The surface covered here is a helix and the neighboring strand of a CRM domain-containing protein from Thermoprotei. The helix presents charged side chains, while the strand offers hydrophobic ones and backbone groups available for hydrogen bonding.

The target sequence: MSKKLKELKKYCQQRKPDVRIGKAGISEGILKEIDRRLEEQGIVKVKILKAAFNVEKKDRFQIAKEVAEKLGAVLVEVRGKTFTVYREKRARRKNLKPVRE

The starting binder, a nanobody: EVQLVESGGGVVQPGGSLRLSCAASGFTFSTDIMYWYRQAAGIERELIASIGTSGRTYYVDSVKGRFTISRDNSENTMYLQMNSLRAEDTGLYYCTALLVVPPSPDSALFDLYWGQGTLVTVSS

Computed backbone of the complex, before any changes:
């Protein structure tokens, strides 16, 4: 397990869910909310409510993977009825040296 | 051992096309989300496209309509078709795979595995 993943796992296990997926399922609205939080904080813990399972007719892994795929996020953990996604902030400048030819 | 080997990079004129390949080994290719990242001068690595196990694709706005990600599970290979290339597409392109770290009874953990990258240069 990489050092980064270990730190992410510890962080995720210690916090309340940021977002809940309910009876609307994997809606455009919930995807926009998760996307916004990913842009702000880079990591989002999601709770899957019972109603979401009924509406989506998918298990927790299928729901987690679909959310990650739709948002271009990295799935970090699936635990109980929660999952955590991570995404580095898009295209921002840093003091990194370019790779040439 | 997990290995991801990118190929197909090179020098091309603006408006040109390139097709990148990522040969994968050491894991069950068909069960994982795969991604293309790129890194340009002075910028952090950025996700540009992903493809899920069901074939669902994701593209960032800057490449949507110009790049097409695909996978061939029988050949353990992912591709990136890059059309209408622009100078800003210049960079090192990485193949990545999201793999399950050894499972525990109550959770599944995931981590990204990275290739070495293939260089794409778009210049007139």
């Amino acid at each position: 397990m990489s050092k980064k993943l270990k730190e992410l796992k510890k962080y995720c296990q210690q916090r309340k869910p940021d977002v809940r997926i309910g009876k609307a399922g994997i809606s455009e609205g919930i995807l926009k909310e998760i996307d916004r939080r990913l842009e702000e904080q880079g990591i989002v813990k999601v709770k899957i409510l019972k109603a979401a399972f009924n509406v989506e007719k998918k298990d927790r892994f299928q729901i987690a993977k679909e959310v990650a795929e739709k948002l271009g996020a990295v799935l970090v953990e699936v635990r109980g009825k929660t999952f955590t996604v991570y995404r580095e902030k898009r295209a921002r400048r840093k003091n990194l040296k370019p790779v040439r030819e | 051992e997990v290995q991801l080997v990118e190929s197909g990079g090179g020098v091309v004129q603006p408006g040109g096309s390139l097709r990148l390949s990522c040969a994968a080994s050491g894991f069950t290719f068909s069960t994982d989300i795969m991604y293309w990242y790129r890194q340009a001068a002075g910028i952090e690595r950025e996700l540009i496209a992903s493809i899920g196990t069901s074939g669902r694709t994701y593209y960032v706005d800057s490449v949507k309509g110009r790049f097409t990600i695909s996978r061939d599970n029988s050949e353990n290979t992912m591709y990136l078709q890059m059309n209408s290339l622009r100078a800003e597409d210049t960079g090192l392109y990485y193949c990545t795979a999201l793999l399950v770290v050894p499972p525990s009874p109550d959770s599944a953990l995931f981590d990204l595995y990275w290739g070495q990258g293939t260089l794409v240069t778009v210049s007139s």

All structures and effects come from prediction, and none from a binding experiment. Numbering runs sequentially along each chain, without an antibody scheme. Each variant is built on and compared with the best binder so far, called the reference. Residues belong to the binder unless assigned to the target.

The first variant has isoleucine in place of Gly52 in CDR2 and serine in place of Asp111 in CDR3. The glycine grazes target Glu69, and the aspartate target Ser2 and Leu5. The pair is predicted to diminish binding greatly. No reliable pose emerges, so contacts cannot explain the loss.

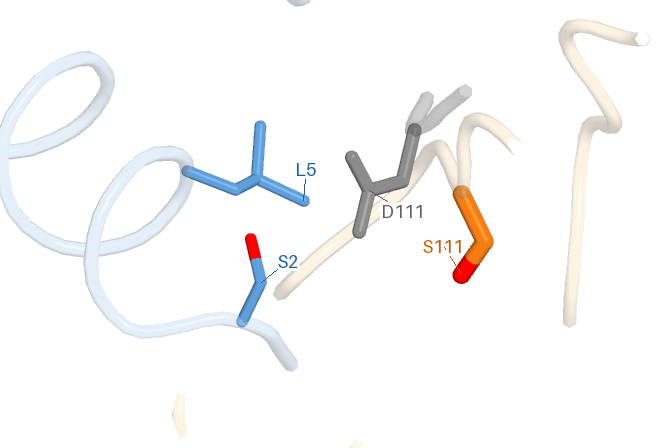
Serine in place of Asp111, overlaid on the reference pose near target Ser2 and Leu5, with the old side chain gray, the new orange and the target blue. Only one of the repeated predictions is pictured each time, with dashes for its possible hydrogen bonds; the description keeps to bonds found in a majority of the models.

Next come leucine in place of Gly52 and leucine in place of Phe110, a CDR3 residue that rests on target Leu75 and Val76 and pairs backbones with the latter. The result is computed to be highly unfavorable, again without a dependable pose. Position 52, common to both variants, may lack room for a side chain.

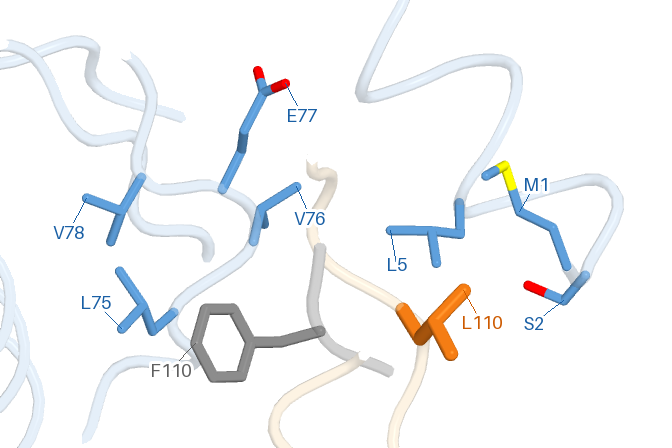
Leucine in place of Phe110, overlaid on the reference pose by target Leu75 and Val76.

Within CDR3, glutamate in place of Asp106 accompanies isoleucine in place of Leu109. The aspartate skims target Arg60 and residues 78 to 80, while the leucine contacts target Met1, Lys9 and Glu77. This is predicted to diminish binding. Glutamate adds no contact and isoleucine keeps only target Lys9, so its earlier branching may fit less well.

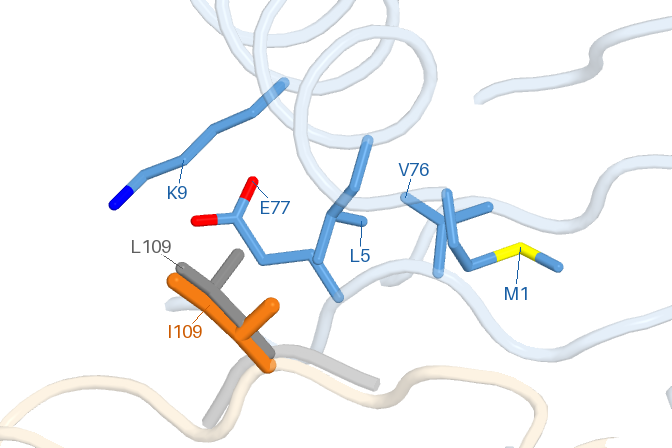
Isoleucine in place of Leu109, near target Met1, Lys9 and Glu77.

Another variant puts leucine in place of Ser54, which brushes target Glu69 from CDR2, and tyrosine in place of Phe110, which lies on the target strand. It is predicted to boost binding and becomes the reference. Leucine finds no steady partner. Tyrosine preserves the strand contacts and adds a backbone-mediated hydrogen bond with target Lys9, a possible source of the gain, though neither change is isolated.

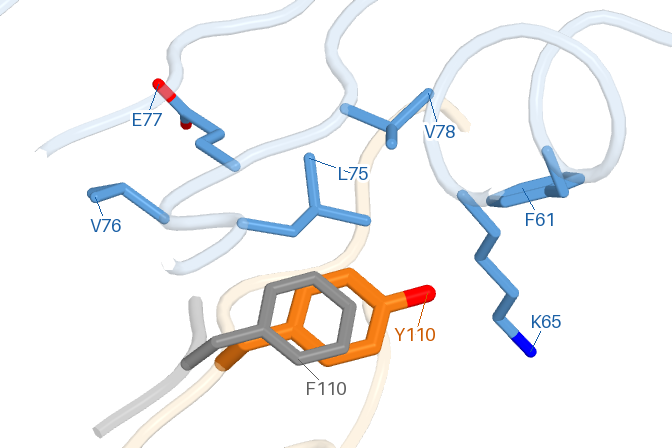
Tyrosine in place of Phe110, beside target Leu75 and Val76.

Asparagine in place of Gly52, near target Glu69, is combined with threonine in place of Ser107, a CDR3 residue lying against target Arg79. The combination is computed to be very unfavorable and yields no trustworthy pose. A polar side chain at 52 seems no more welcome than a hydrophobic one.

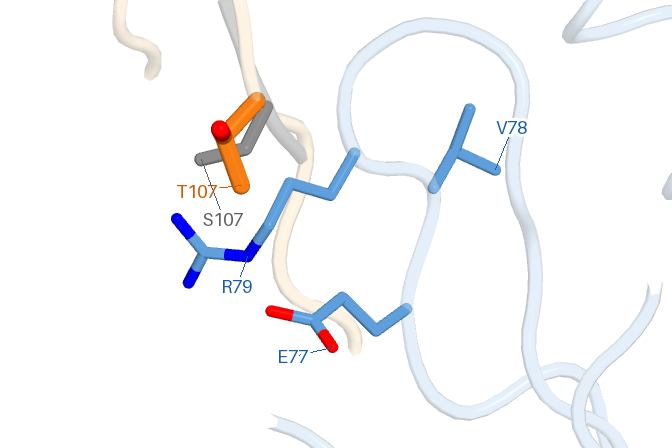
Threonine in place of Ser107, with target Glu77, Val78 and Arg79.

Now tyrosine in place of Arg56 joins arginine in place of Ala108. In CDR2, Arg56 forms a salt bridge with target Glu69 but sits near the positive target Lys70; in CDR3, Ala108 pairs backbones with target Val78. The variant is computed to be favorable, and both changes are kept. Tyrosine lies against both helix residues, arginine keeps the backbone bond and reaches target Phe61, and Thr53 gains a hydrogen bond to target Glu69. Less repulsion and added packing plausibly outweigh the lost salt bridge.

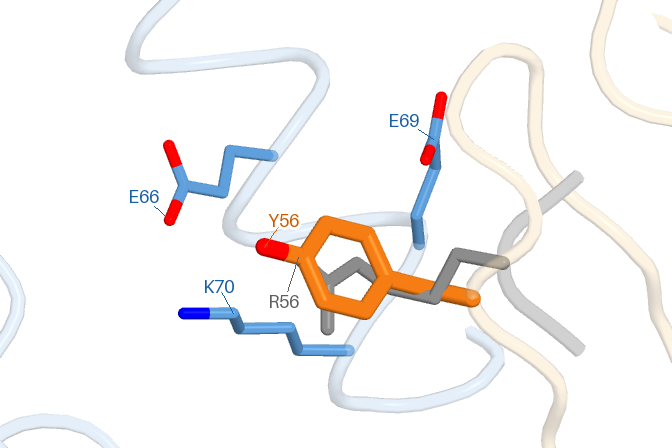
Tyrosine in place of Arg56, beside target Glu66, Glu69 and Lys70.

Alanine in place of Thr28, a CDR1 residue without stable target contact, comes with serine in place of Thr53, hydrogen-bonded to target Glu69. Together they are predicted to boost binding, giving a new reference. Alanine stays unengaged, whereas serine bonds to both target Glu69 and Lys65. Shedding a methyl group may let the hydroxyl bridge them.

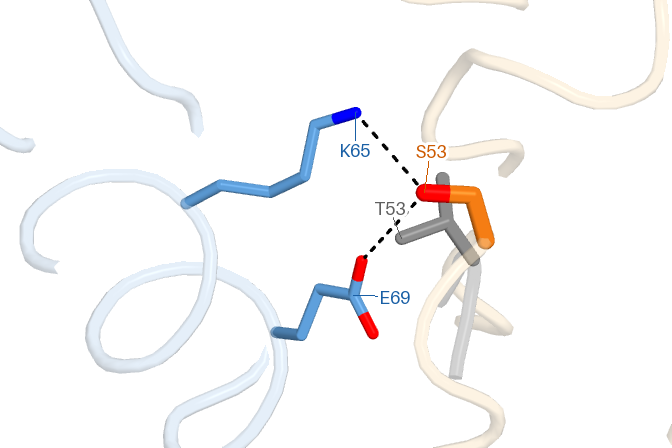
Serine in place of Thr53, with target Lys65 and Glu69.

The next variant carries tryptophan in place of Leu98 and methionine in place of Tyr110. Both original CDR3 residues touch target Leu75, and the tyrosine also holds target Val76. The outcome is computed to be unfavorable. The pose shifts, tryptophan meets target Val74, methionine disengages and Arg108 leaves target Phe61. Extra bulk or the missing ring could be unseating the loop.

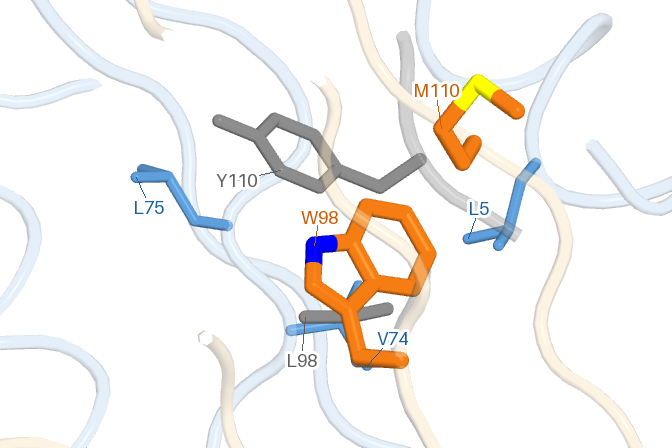
Methionine in place of Tyr110 and tryptophan in place of Leu98, near target Leu5, Val74 and Leu75, with the reference overlaid on the new pose.

Glutamine in place of Leu98 and threonine in place of Ser107 alter residues touching target Leu75 and Arg79, respectively. They are predicted to diminish binding. Glutamine bonds to the backbone of target Leu75 and threonine moves to target Glu77, but Tyr110 loses its packing against target Val76, and Ser53 a bond to target Glu69. New hydrogen bonds apparently need not repay disturbances elsewhere.

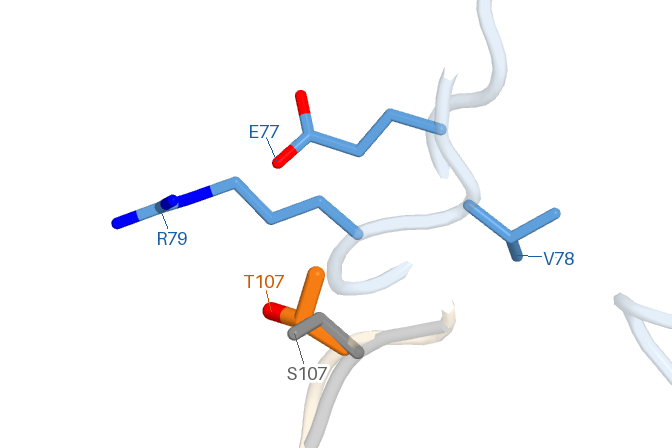
Threonine in place of Ser107, alongside target Glu77 through Arg79.

Threonine in place of Ser107, by target Arg79, is then paired with alanine in place of Asp111. In this reference, the aspartate bonds to the backbone of target Met1 and Ser2 and touches target Leu5. The pair is computed to be unfavorable. Threonine spans target Glu77 and Arg79, but alanine holds nothing and Leu109 loses target Lys9, suggesting a loosened grip on the target's N-terminus.

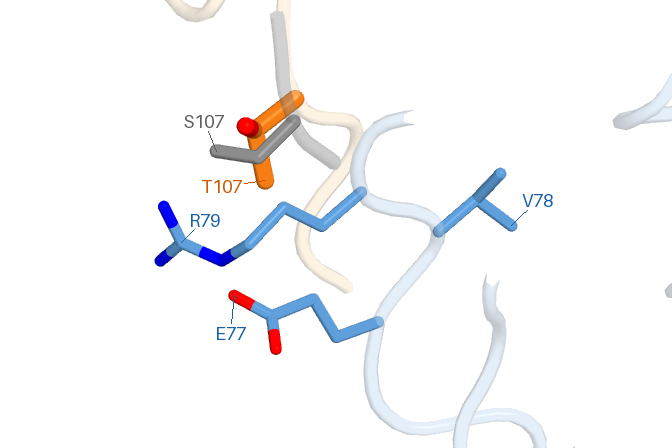
Threonine in place of Ser107, facing target Glu77, Val78 and Arg79.

Serine in place of Pro103, a CDR3 residue with no lasting target contact, accompanies threonine in place of Ser107, again by target Arg79. This variant is predicted to boost binding and becomes the reference. Serine remains unengaged, threonine spans target Glu77 and Arg79, and Asp106 gains a salt bridge to target Arg60 and a bond to the backbone of target Gly80. Removing proline may let the loop settle, although the two contributions cannot be separated.

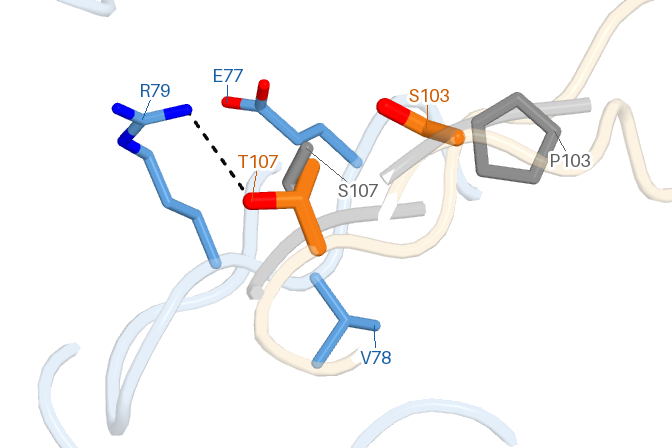
Threonine in place of Ser107 and serine in place of Pro103, with target Glu77 through Arg79.

In CDR2, asparagine in place of Ser53 joins phenylalanine in place of Tyr58. The serine bridges target Lys65 and Glu69, and the tyrosine covers target Leu71 and Gly72. Predicted binding is essentially unchanged, so the reference stays. Phenylalanine keeps the packing, suggesting a dispensable hydroxyl. Asparagine retains only the backbone-mediated bond with target Glu69; the contacts leave unclear why this costs so little.

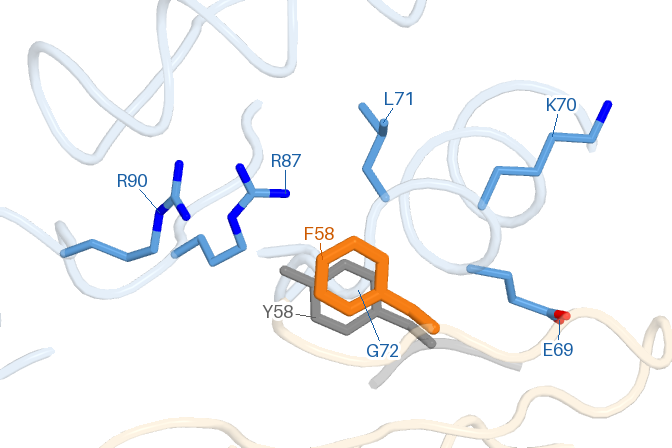
Phenylalanine in place of Tyr58, over target Leu71 and Gly72.

Also in CDR2 are tyrosine in place of Ser50, which grazes target Glu69 and Gly72, and phenylalanine in place of Leu54, by now settled on target Lys65, Glu66 and Glu69. These changes are computed to be strongly unfavorable. Phenylalanine keeps those contacts and tyrosine bonds to the target backbone, but the pose shifts and Tyr35 loses its hydrogen bond and packing with target Ala73. The added bulk probably displaces the binder.

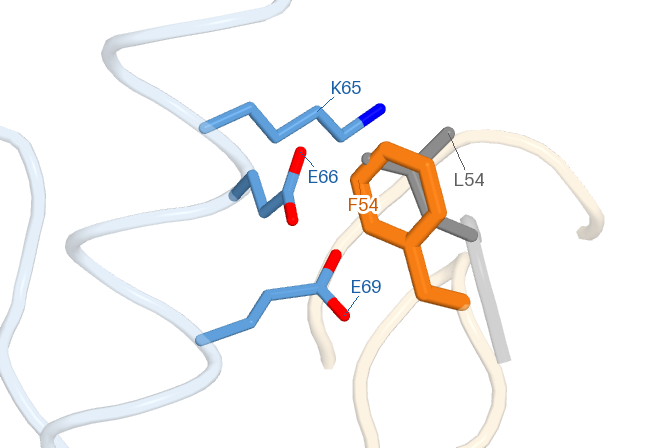
Phenylalanine in place of Leu54, against target Lys65, Glu66 and Glu69.

Lysine in place of Ile33, in CDR1, comes with glutamine in place of Tyr56. Both original residues lean on target Glu69, the tyrosine also on target Lys70. The variant is predicted to diminish binding sharply. Lysine touches target Glu69 without a salt bridge, while glutamine bonds to it but leaves target Lys70. Despite its charges, this patch seems to prefer nonpolar packing.

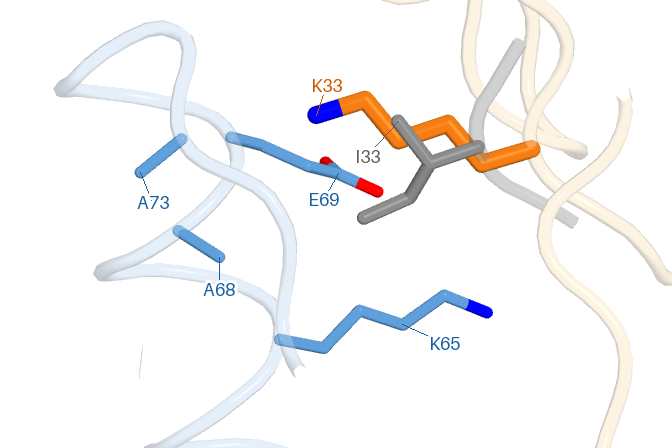
Lysine in place of Ile33, near target Lys65, Ala68 and Glu69.

Glutamine in place of Thr31 is paired with lysine in place of Tyr110. The threonine, in CDR1, bonds through its backbone to target Lys65, and the tyrosine holds target Leu75 and Val76. These changes are predicted to diminish binding greatly. The binder adopts a different pose, in which neither new residue has a stable partner. A charged chain probably cannot stand in for the ring on this hydrophobic stretch, though glutamine may share the blame.

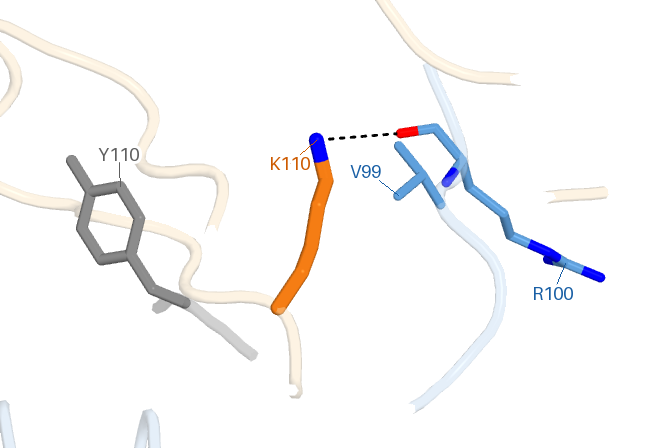
Lysine in place of Tyr110, with target Val99 and Arg100 and the reference overlaid on the new pose.

Lysine in place of Gly52, next to target Glu69, is tried with aspartate in place of Tyr56, which covers target Glu69 and Lys70. The result is computed to be severely unfavorable, with no credible pose. Crowding at 52 or repulsion between aspartate and target Glu69 could be responsible.

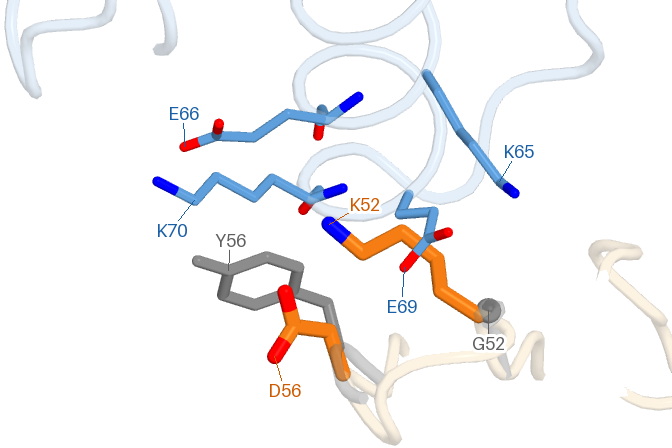
Aspartate in place of Tyr56 and lysine in place of Gly52, overlaid on the reference pose near target Lys65, Glu66, Glu69 and Lys70.

The best design carries Ala28, Ser53, Leu54, Tyr56, Ser103, Thr107, Arg108 and Tyr110. It is predicted to bind far better than the starting nanobody, through a confidently modelled interface.

Its sequence: EVQLVESGGGVVQPGGSLRLSCAASGFAFSTDIMYWYRQAAGIERELIASIGSLGYTYYVDSVKGRFTISRDNSENTMYLQMNSLRAEDTGLYYCTALLVVPSSPDTRLYDLYWGQGTLVTVSS

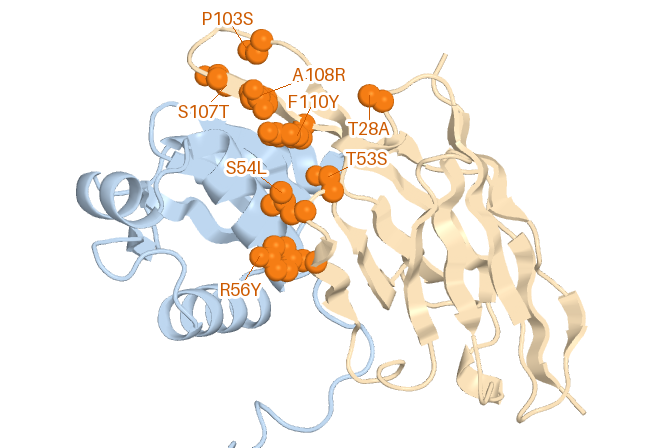
The whole final complex, with the target pale blue, the binder pale orange and the changed side chains as orange spheres.

On the target strand, the predictions favor a CDR3 that pairs backbones with target Val76 and Val78, with an aromatic ring at 110 and leucines at 98 and 109. Aspartate suits 106, by target Arg60, and 111, by the target's N-terminus. Along the helix, they favor nonpolar or aromatic packing from Ile33, Leu54 and Tyr56, a small polar residue at 53 and a ring at 58, with Tyr35 holding target Ala73 just beyond. Because changes come in pairs, the warnings are tentative: avoid replacing Gly52, adding bulk at 50 or 98, removing the ring at 110, or putting lysine at 33 or glutamine or aspartate at 56.